The Mth938-like domain-containing protein from Paracoccaceae offers a binder a chemically mixed site. An exposed N-terminal strand has backbone groups available for hydrogen bonding, while beside it a helix and neighboring strands form a hydrophobic patch fringed with charges. A nanobody here has to cover the nonpolar surface while finding partners for the polar groups it pulls out of water. Nothing below was measured: the structures are predictions, and every outcome was inferred from them.

The target sequence: MSLLTEANFGASLPIDGYGPGFFRVAGEVHYGNLWLMADQKGDWGGLDDFAALEALSGQIDLLFVGTGPQLAHLPKPLVDALEARGIMCEPMATPTAARSYNVLLSEGRRVGCALLAMPEKV

The starting nanobody: EVQLVESGGGLVQPGRSLTLSCAASGFIDSSDLMGWYRQAPGKQRELVAAIIGSAKIYADSVKGRFTISRDNAKNSIYLQMNSLRPEDTALYYCARLLSLGRPVERVWGQGTQVTVSS

Modelled complex:
């Protein structure tokens, strides 16, 4: 049995959609790679950018990491840095990460995401 | 497409354990976000536990007592419930969860009743 309902995100920032090279976040377009948490967002430099994610310590328990159109392994230094700060990270394809983030955010969970944008060219 | 069937509910005494099972009729894989919800009389349905990939998420009220797990070979997920309390009494639902932008689609089973009483 399937039920589709409009989720309430309050002040949090859901991902409304995405396309080549961009995301739509709470009605606004963000170009390039993105990190999101609750009511905050920012540019993300990709899998080698630890500094943008270090501020999430104490604010989230789980970070979804969108690795682009297909699942890819996360660099060990990134995983180690997040685990040292008590953040579990879960890699997945960017579309899956965006959707999983929205679901758990809508359930009031302390989750964030860091997403590589989808490729711009066919 | 996916149908979910919960089982394993029953009447148990406080402090005892119970394992809930959820069998899927369609294929589910580790990238599907699966969860257990519960609904007590007069309350809203709440997320108890969720699993996606290696990540497991729990409501604060059940952390340390409940464990969600997944068996891909049996196309099933489970909820091990230890140290049961009367406030755990509820109808428990298995769910497959998908965000479609702002809307969330939830595919539900029929539920299995758990009653914790002396």

Numbering runs sequentially along each chain, with no antibody scheme. At the start, the end of the binder's CDR3 loop lay alongside the target's N-terminal strand. Binder Leu33 in CDR1 rested on the helix, CDR2 covered target Leu62, Phe64 and Met92, and framework Tyr37 hydrogen-bonded to target Glu107. A script chose the mutations, applying each to the best design so far, called the parent.

## Mutant 1: L98T

The CDR3 mutation L98T was predicted to be severely damaging. In the parent, binder Leu98 lay against Arg99 of the target helix. Threonine is shorter, more polar and branched close to the backbone, so it may have supported this version of the loop poorly. The mutant could not be placed reliably on the target, however, which left the cause uncertain. The starting design remained the parent.

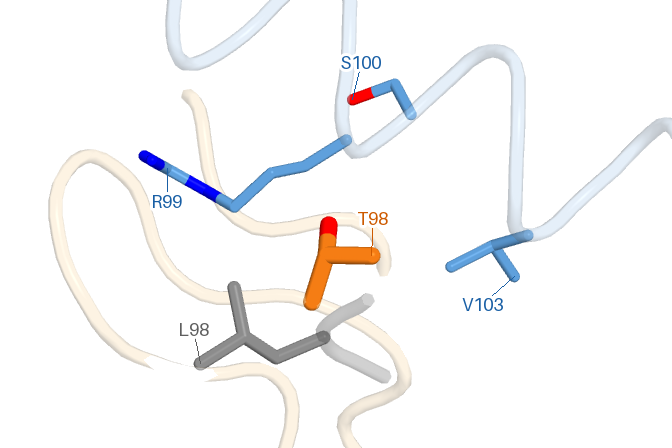
L98T overlaid on the parent's pose, with the old side chain in gray, the new one in orange, and target Arg99, Ser100 and Val103 in blue. The close-ups each come from a single predicted structure, whose polar contacts are dashed; some don't hold up in repeat predictions, and the text doesn't count them.

## Mutant 2: S99G

One position along CDR3, S99G was computed to be unfavorable. Binder Ser99 had touched target Arg99 and hydrogen-bonded to target Asn102, whereas glycine only grazed the arginine. The backbone bond from binder Gly101 to target Asn102 also disappeared. New contacts elsewhere, including binder Leu100 against target Tyr18, apparently did not make up for the lost hold on the helix, and serine stayed.

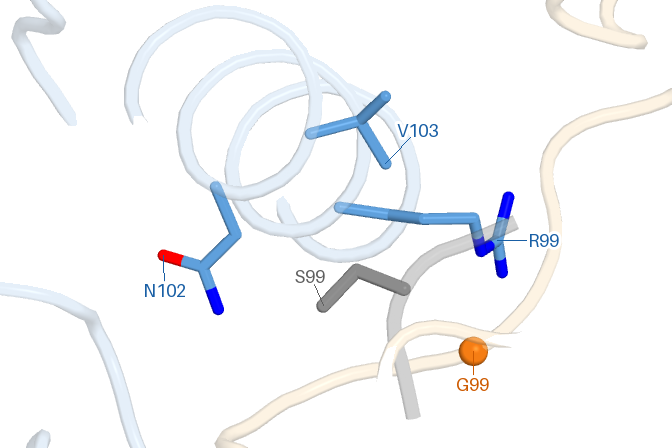
S99G beside target Arg99, Asn102 and Val103.

## Mutant 3: P103V

The predicted effect of P103V, also in CDR3, was positive. Binder Pro103 had touched only Leu4 of the target's N-terminal strand, while valine reached both Leu4 and Thr5. Nearby, binder Arg102 gained contact with target Phe9, and binder Glu105 with target Leu4. Binder Ser99 shifted its hydrogen bond from target Asn102 to the backbone of target Arg99.

Valine favors an extended backbone, whereas proline tends to interrupt one, so the loop probably lay more comfortably along the target strand. This mutant became the parent.

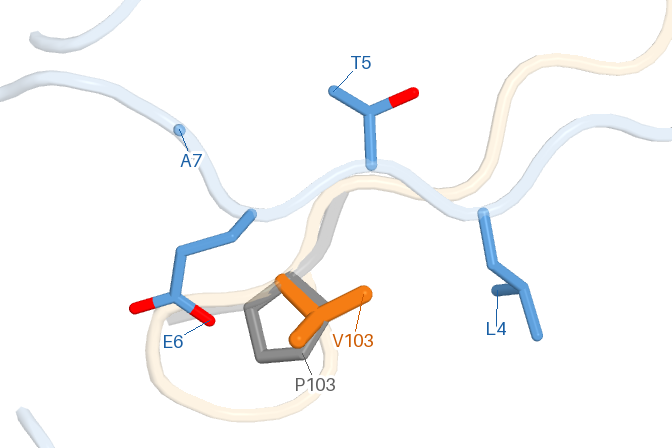
P103V alongside target Leu4, Thr5, Glu6 and Ala7.

## Mutant 4: S54T

In CDR2, S54T was predicted to be tolerated, with no real gain. Binder Ser54 hydrogen-bonded to target Glu90 through both backbone and side chain, and threonine did the same. The hydroxyl was preserved and the added methyl group found no new partner, so the parent was kept.

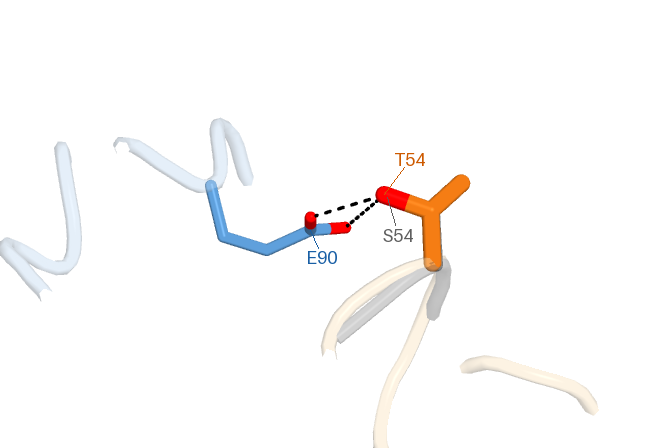
S54T next to target Glu90.

## Mutant 5: V104I

The CDR3 mutation V104I was computed to be favorable. Binder Val104 formed a backbone-to-backbone hydrogen bond with target Thr5. Isoleucine kept that bond and also settled against Val103 and Ser106 of the target helix.

Both residues are beta-branched and suit a strand, but isoleucine is one carbon longer. That reach plausibly let a single residue engage the strand with its backbone and the helix with its side chain. V104I was carried forward with P103V.

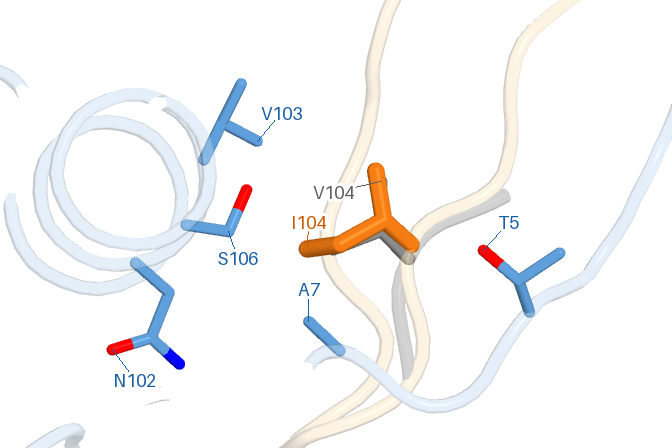
V104I among target Thr5, Ala7, Asn102, Val103 and Ser106.

## Mutant 6: I52L

By the score, the CDR2 mutant I52L was far inferior to the parent. Binder Ile52 sat against target Phe64, and leucine touched both Phe64 and Met92, so the contacts did not explain the drop. The two side chains are isomers that branch at different points, and this hydrophobic patch may be sensitive to shape. Isoleucine was retained.

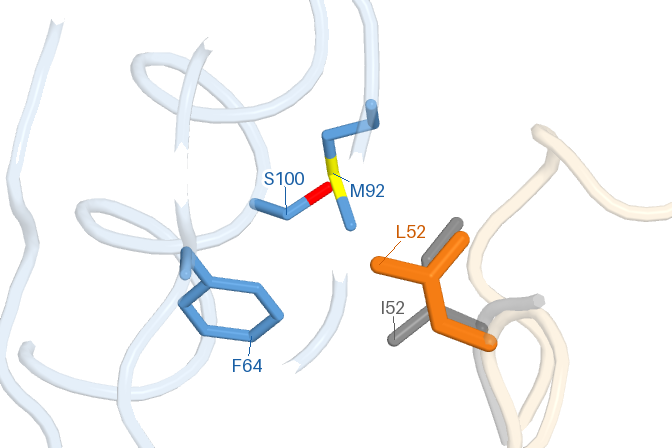
I52L with target Phe64, Met92 and Ser100.

## Mutant 7: S99W

Placing a large aromatic residue in CDR3 with S99W had a negative predicted effect. Binder Ser99 had hydrogen-bonded to the backbone of target Arg99. Tryptophan gave up that bond and spread across target Ala7, Phe9, Arg99, Asn102 and Val103.

Although some contacts appeared elsewhere, the backbone bonds from binder Gly101 to target Asn102 and from binder Tyr58 to target Arg109 were lost. The ring seems to have covered more surface at the expense of well-placed polar interactions, and it was not kept.

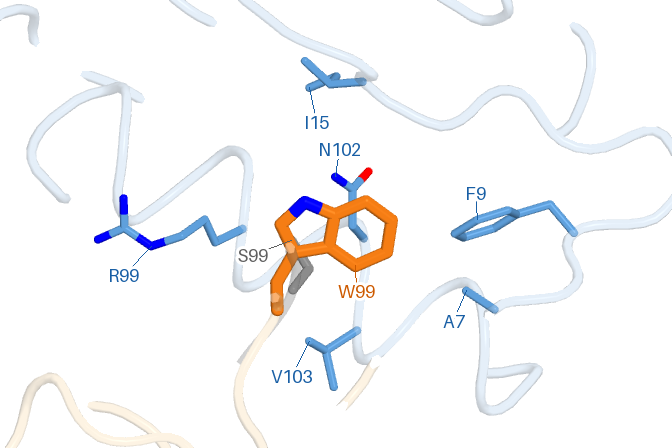
S99W amid target Ala7, Phe9, Ile15, Arg99, Asn102 and Val103.

## Mutant 8: L100V

L100V in CDR3 was computed to be roughly neutral. Binder Leu100 only brushed target Leu4, and the shorter valine had no consistent contact with the target. There was probably little to lose here, even in the middle of the main binding loop. The parent stood.

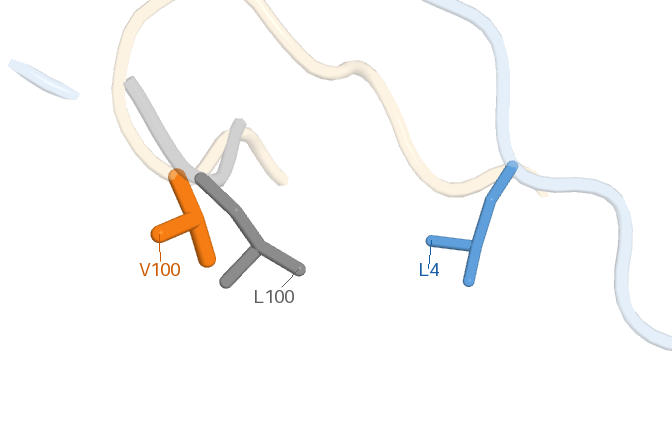
L100V near target Leu4.

## Mutant 9: I104S

The predicted effect of I104S in CDR3 was strongly negative. Serine preserved the backbone bond to target Thr5 but lost isoleucine's packing against target Val103 and Ser106. Binder Val103 also lost contact with target Glu6, and binder Arg106 its hydrogen bond to target Thr5.

With isoleucine ahead of valine and far ahead of serine, hydrophobic reach toward the helix looked important at this position, beyond the backbone pairing that all three shared. Ile104 stayed in the binder.

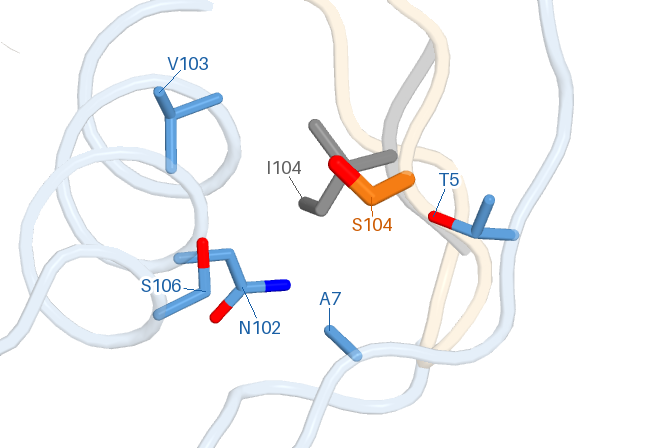
I104S with target Thr5, Ala7, Asn102, Val103 and Ser106.

## Mutant 10: R102S

R102S, which removed a positive charge from CDR3, was predicted to be damaging. Binder Arg102 had stretched across target Phe9 and Pro14 and formed a salt bridge with target Asp16. Serine kept the backbone bond to target Ala7 and found a hydrogen bond to target Glu6, but lost both the packing and the ion pair. A short polar side chain was apparently a poor exchange, and the mutation was dropped.

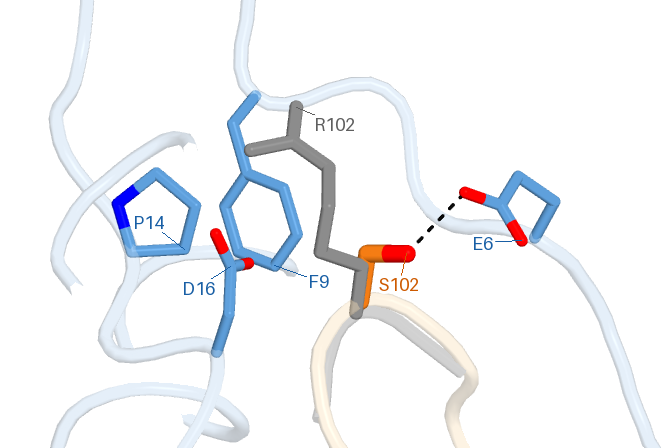
R102S near target Glu6, Phe9, Pro14 and Asp16.

## Mutant 11: S54R

The CDR2 mutant S54R was level with the parent by the score. Arginine maintained the backbone hydrogen bond to target Glu90 but lost the one made by the serine hydroxyl, and no salt bridge formed despite the opposite charges. Together with S54T, this suggested that the backbone mattered more here than the side chain. Serine remained.

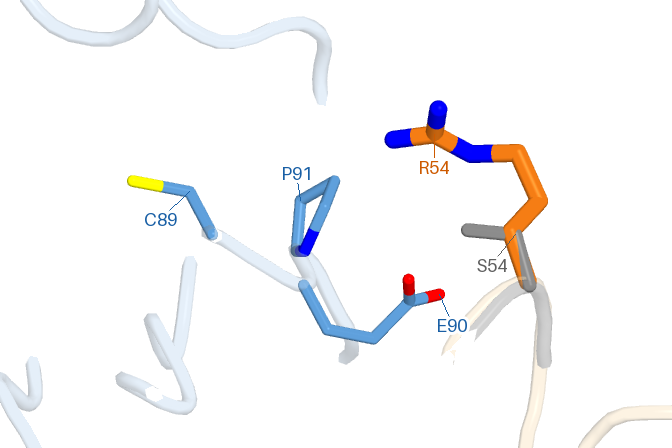
S54R beside target Cys89, Glu90 and Pro91.

## Mutant 12: K56E

Reversing a CDR2 charge with K56E had essentially no predicted effect. Both lysine and glutamate made only glancing contact with target Met88. With no charged partner on the target, the sign of this residue seemed to matter little, and the parent was unchanged.

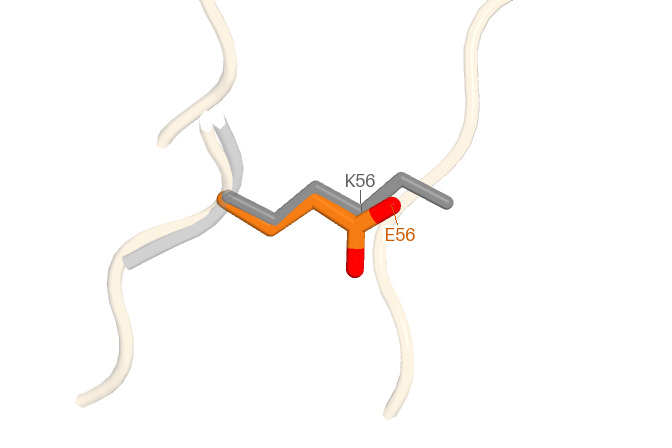
K56E, with no target residue near enough to be drawn.

## Mutant 13: V107M

At the end of CDR3, V107M was predicted to be tolerated but brought no advantage. Binder Val107 rested on target Ser2, while methionine only skimmed target Met1 and Ser2. The longer, more flexible side chain apparently found no pocket at the tip of the strand, and it was not adopted.

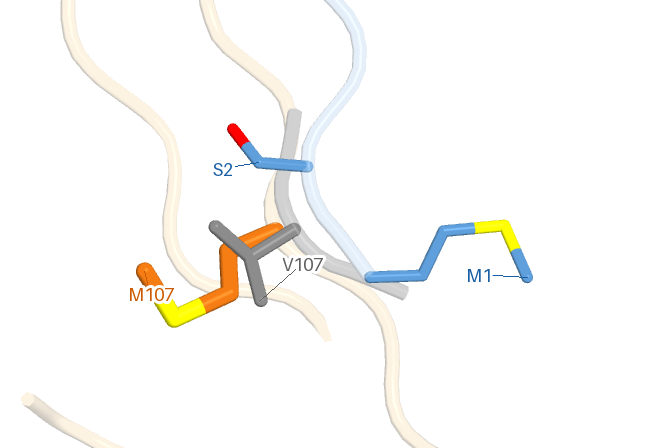
V107M next to target Met1 and Ser2.

## Mutant 14: R102W

R102W in CDR3 was computed to be unfavorable. Like arginine, tryptophan made the backbone bond to target Ala7 and covered target Phe9 and Pro14. It also reached target Ala26, and both touched and hydrogen-bonded to target Asp16.

What the neutral ring could not supply was a salt bridge. Since serine and tryptophan both fell short, the charge pairing with Asp16 was the likeliest reason that arginine did better. The binder kept Arg102.

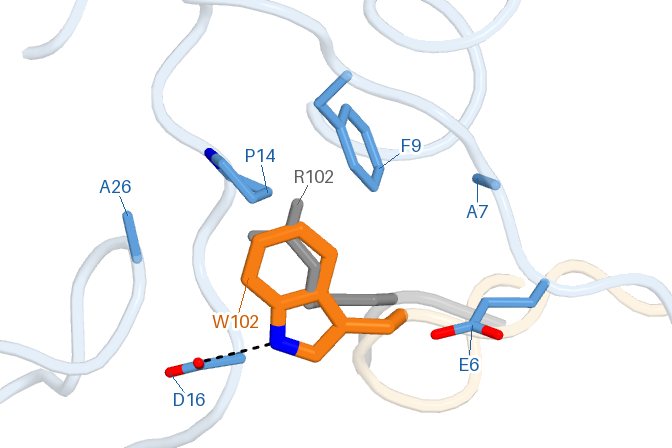
R102W among target Glu6, Ala7, Phe9, Pro14, Asp16 and Ala26.

## Mutant 15: L98T

L98T came up again, now in a CDR3 carrying P103V and V104I, and this time it was predicted to be advantageous. Binder Leu98 had leaned on target Arg99, whereas threonine made only faint contact with target Arg99 and Val103. These contacts did not account for the gain.

The same mutation had been severely damaging in the starting design, so its effect depended on the rest of the loop. Perhaps a CDR3 better seated along the target strand no longer needed the leucine and could benefit from threonine's backbone preferences. Neither earlier mutation could be singled out as responsible. This mutant became the parent.

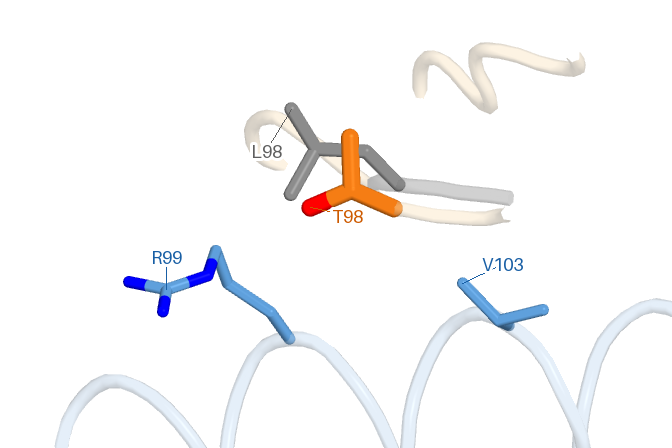
L98T beside target Arg99 and Val103.

## Mutant 16: A55W

The CDR2 mutant A55W was inferior by the score. Binder Ala55 fitted against target Leu62 and Glu90 and made a backbone hydrogen bond to the glutamate. Tryptophan added contacts with target Phe64 and Met88, but that bond vanished. Making room for the ring probably displaced the CDR2 backbone, and alanine was kept.

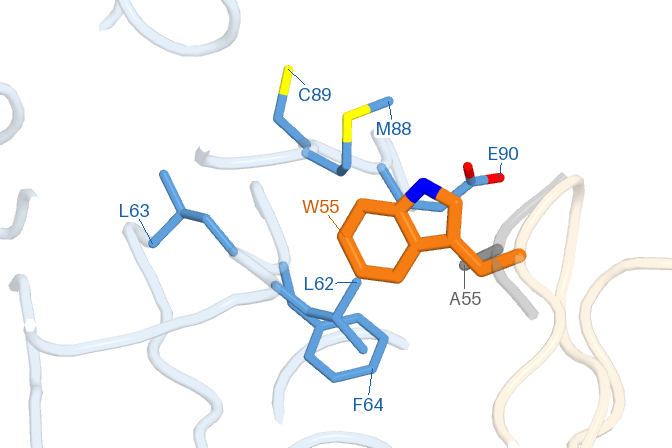
A55W with target Leu62, Phe64, Met88 and Glu90.

## Mutant 17: A59I

A59I, at the far end of CDR2, was computed to make little difference. Alanine and isoleucine alike were only marginally in touch with target Arg109. The extra hydrophobic bulk appeared to have nothing to cover at this edge of the site, so the parent carried on.

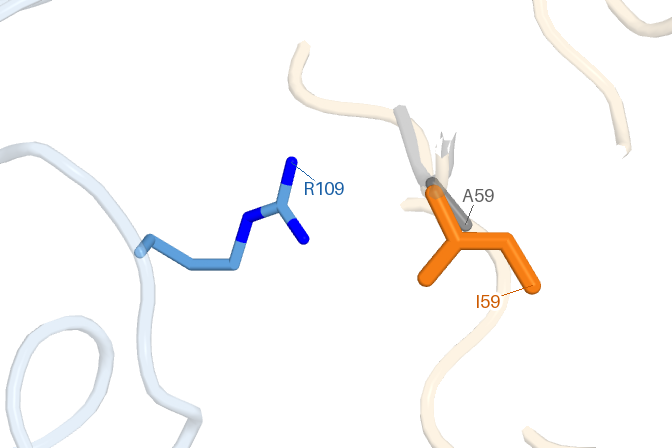
A59I near target Arg109.

## Mutant 18: S99R

In CDR3, S99R was computed to be highly unfavorable. The parent's serine hydrogen-bonded to the backbone of target Arg99, but no trustworthy arrangement of the mutant complex emerged for comparison. Crowding by the long side chain and repulsion from the target's arginine were both plausible, though neither could be confirmed. The mutation was discarded.

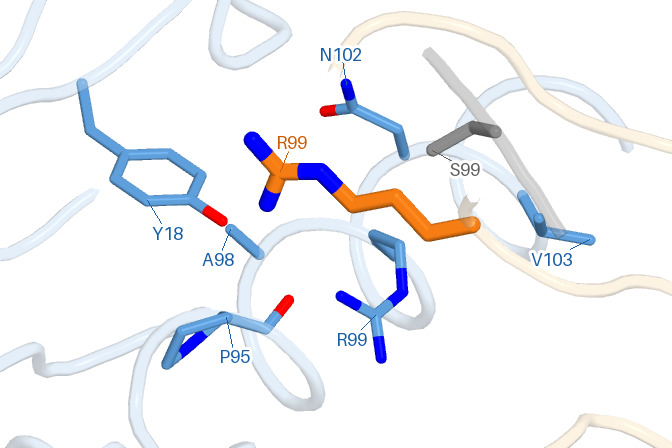
S99R overlaid on the parent's pose, with target Tyr18, Pro95, Ala98, Arg99, Asn102 and Val103.

## Mutant 19: S99Y

S99Y, at the same CDR3 position, had a large negative predicted effect. Tyrosine lay against target Phe9 and Asn102 but lacked serine's bond to the backbone of target Arg99. Distant contacts shifted too: target Ser100 exchanged binder Leu33 for Ile52, and target Glu107 exchanged binder Leu47 for Leu97, hinting that the nanobody had moved.

Glycine, tryptophan, arginine and tyrosine had each fallen behind serine, suggesting that this spot called for a side chain both small and able to hydrogen-bond. The parent was retained.

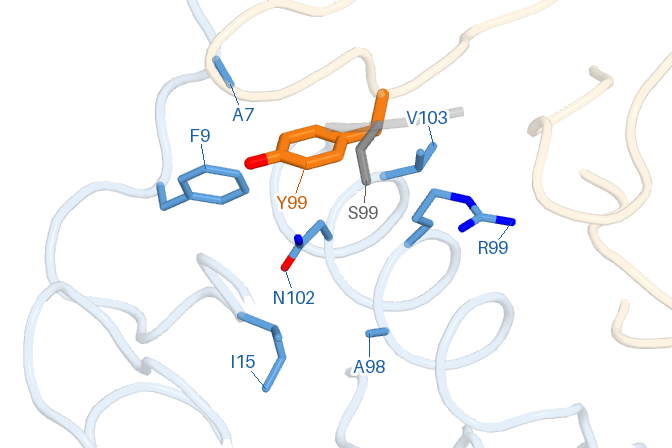
S99Y amid target Ala7, Phe9, Ile15, Arg99, Asn102 and Val103.

## The resulting design

The best design overall combined L98T, P103V and V104I, all in CDR3. It was far superior to the starting nanobody by the score, and its interface was predicted with confidence.

Its sequence: EVQLVESGGGLVQPGRSLTLSCAASGFIDSSDLMGWYRQAPGKQRELVAAIIGSAKIYADSVKGRFTISRDNAKNSIYLQMNSLRPEDTALYYCARLTSLGRVIERVWGQGTQVTVSS

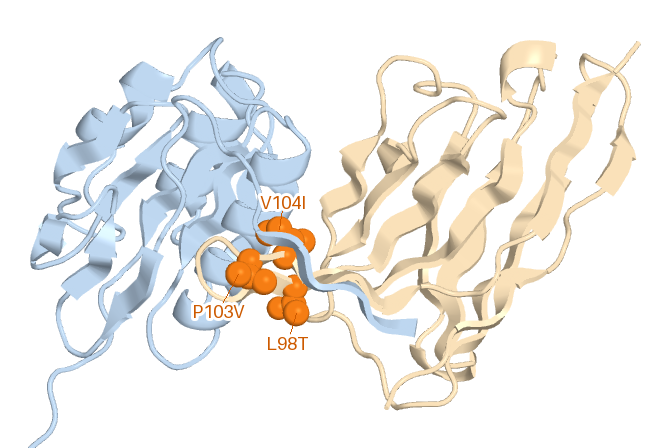
The whole final complex, with the target in pale blue, the binder in pale orange, and the side chains changed by L98T, P103V and V104I as orange spheres.

## What this target wants from a binder

The predictions favor a CDR3 that pairs with the target's N-terminal strand, with backbone bonds from binder positions 102, 104 and 106, and framework position 108, to target Ala7, Thr5, Leu3 and Met1. Along this stretch of the binder, they prefer strand-forming valine to proline at 103, isoleucine at 104 to reach the helix, and arginine at 102 to pair with target Asp16. Binder position 99 is best served by a small, hydrogen-bonding serine, while threonine at 98 was favored only with Val103 and Ile104 already in the loop.

In CDR2, the models favor isoleucine at 52 against target Phe64, and a compact alanine at 55 that leaves the backbone bonded to target Glu90. Binder Leu33, Tyr37 and Ile57 also contribute to the modelled interface, although they were never varied. Binder positions 54, 56, 59, 100 and 107 accepted the substitutions tried without benefit.

The predictions argue against shrinking binder Ile104 to a small polar residue, removing the charge at 102, swapping Ile52 for leucine, or putting bulky side chains at 55 and 99. Aromatic rings repeatedly touched more of this target yet fared worse, each time with the loss of a hydrogen bond or salt bridge that the original residue had made.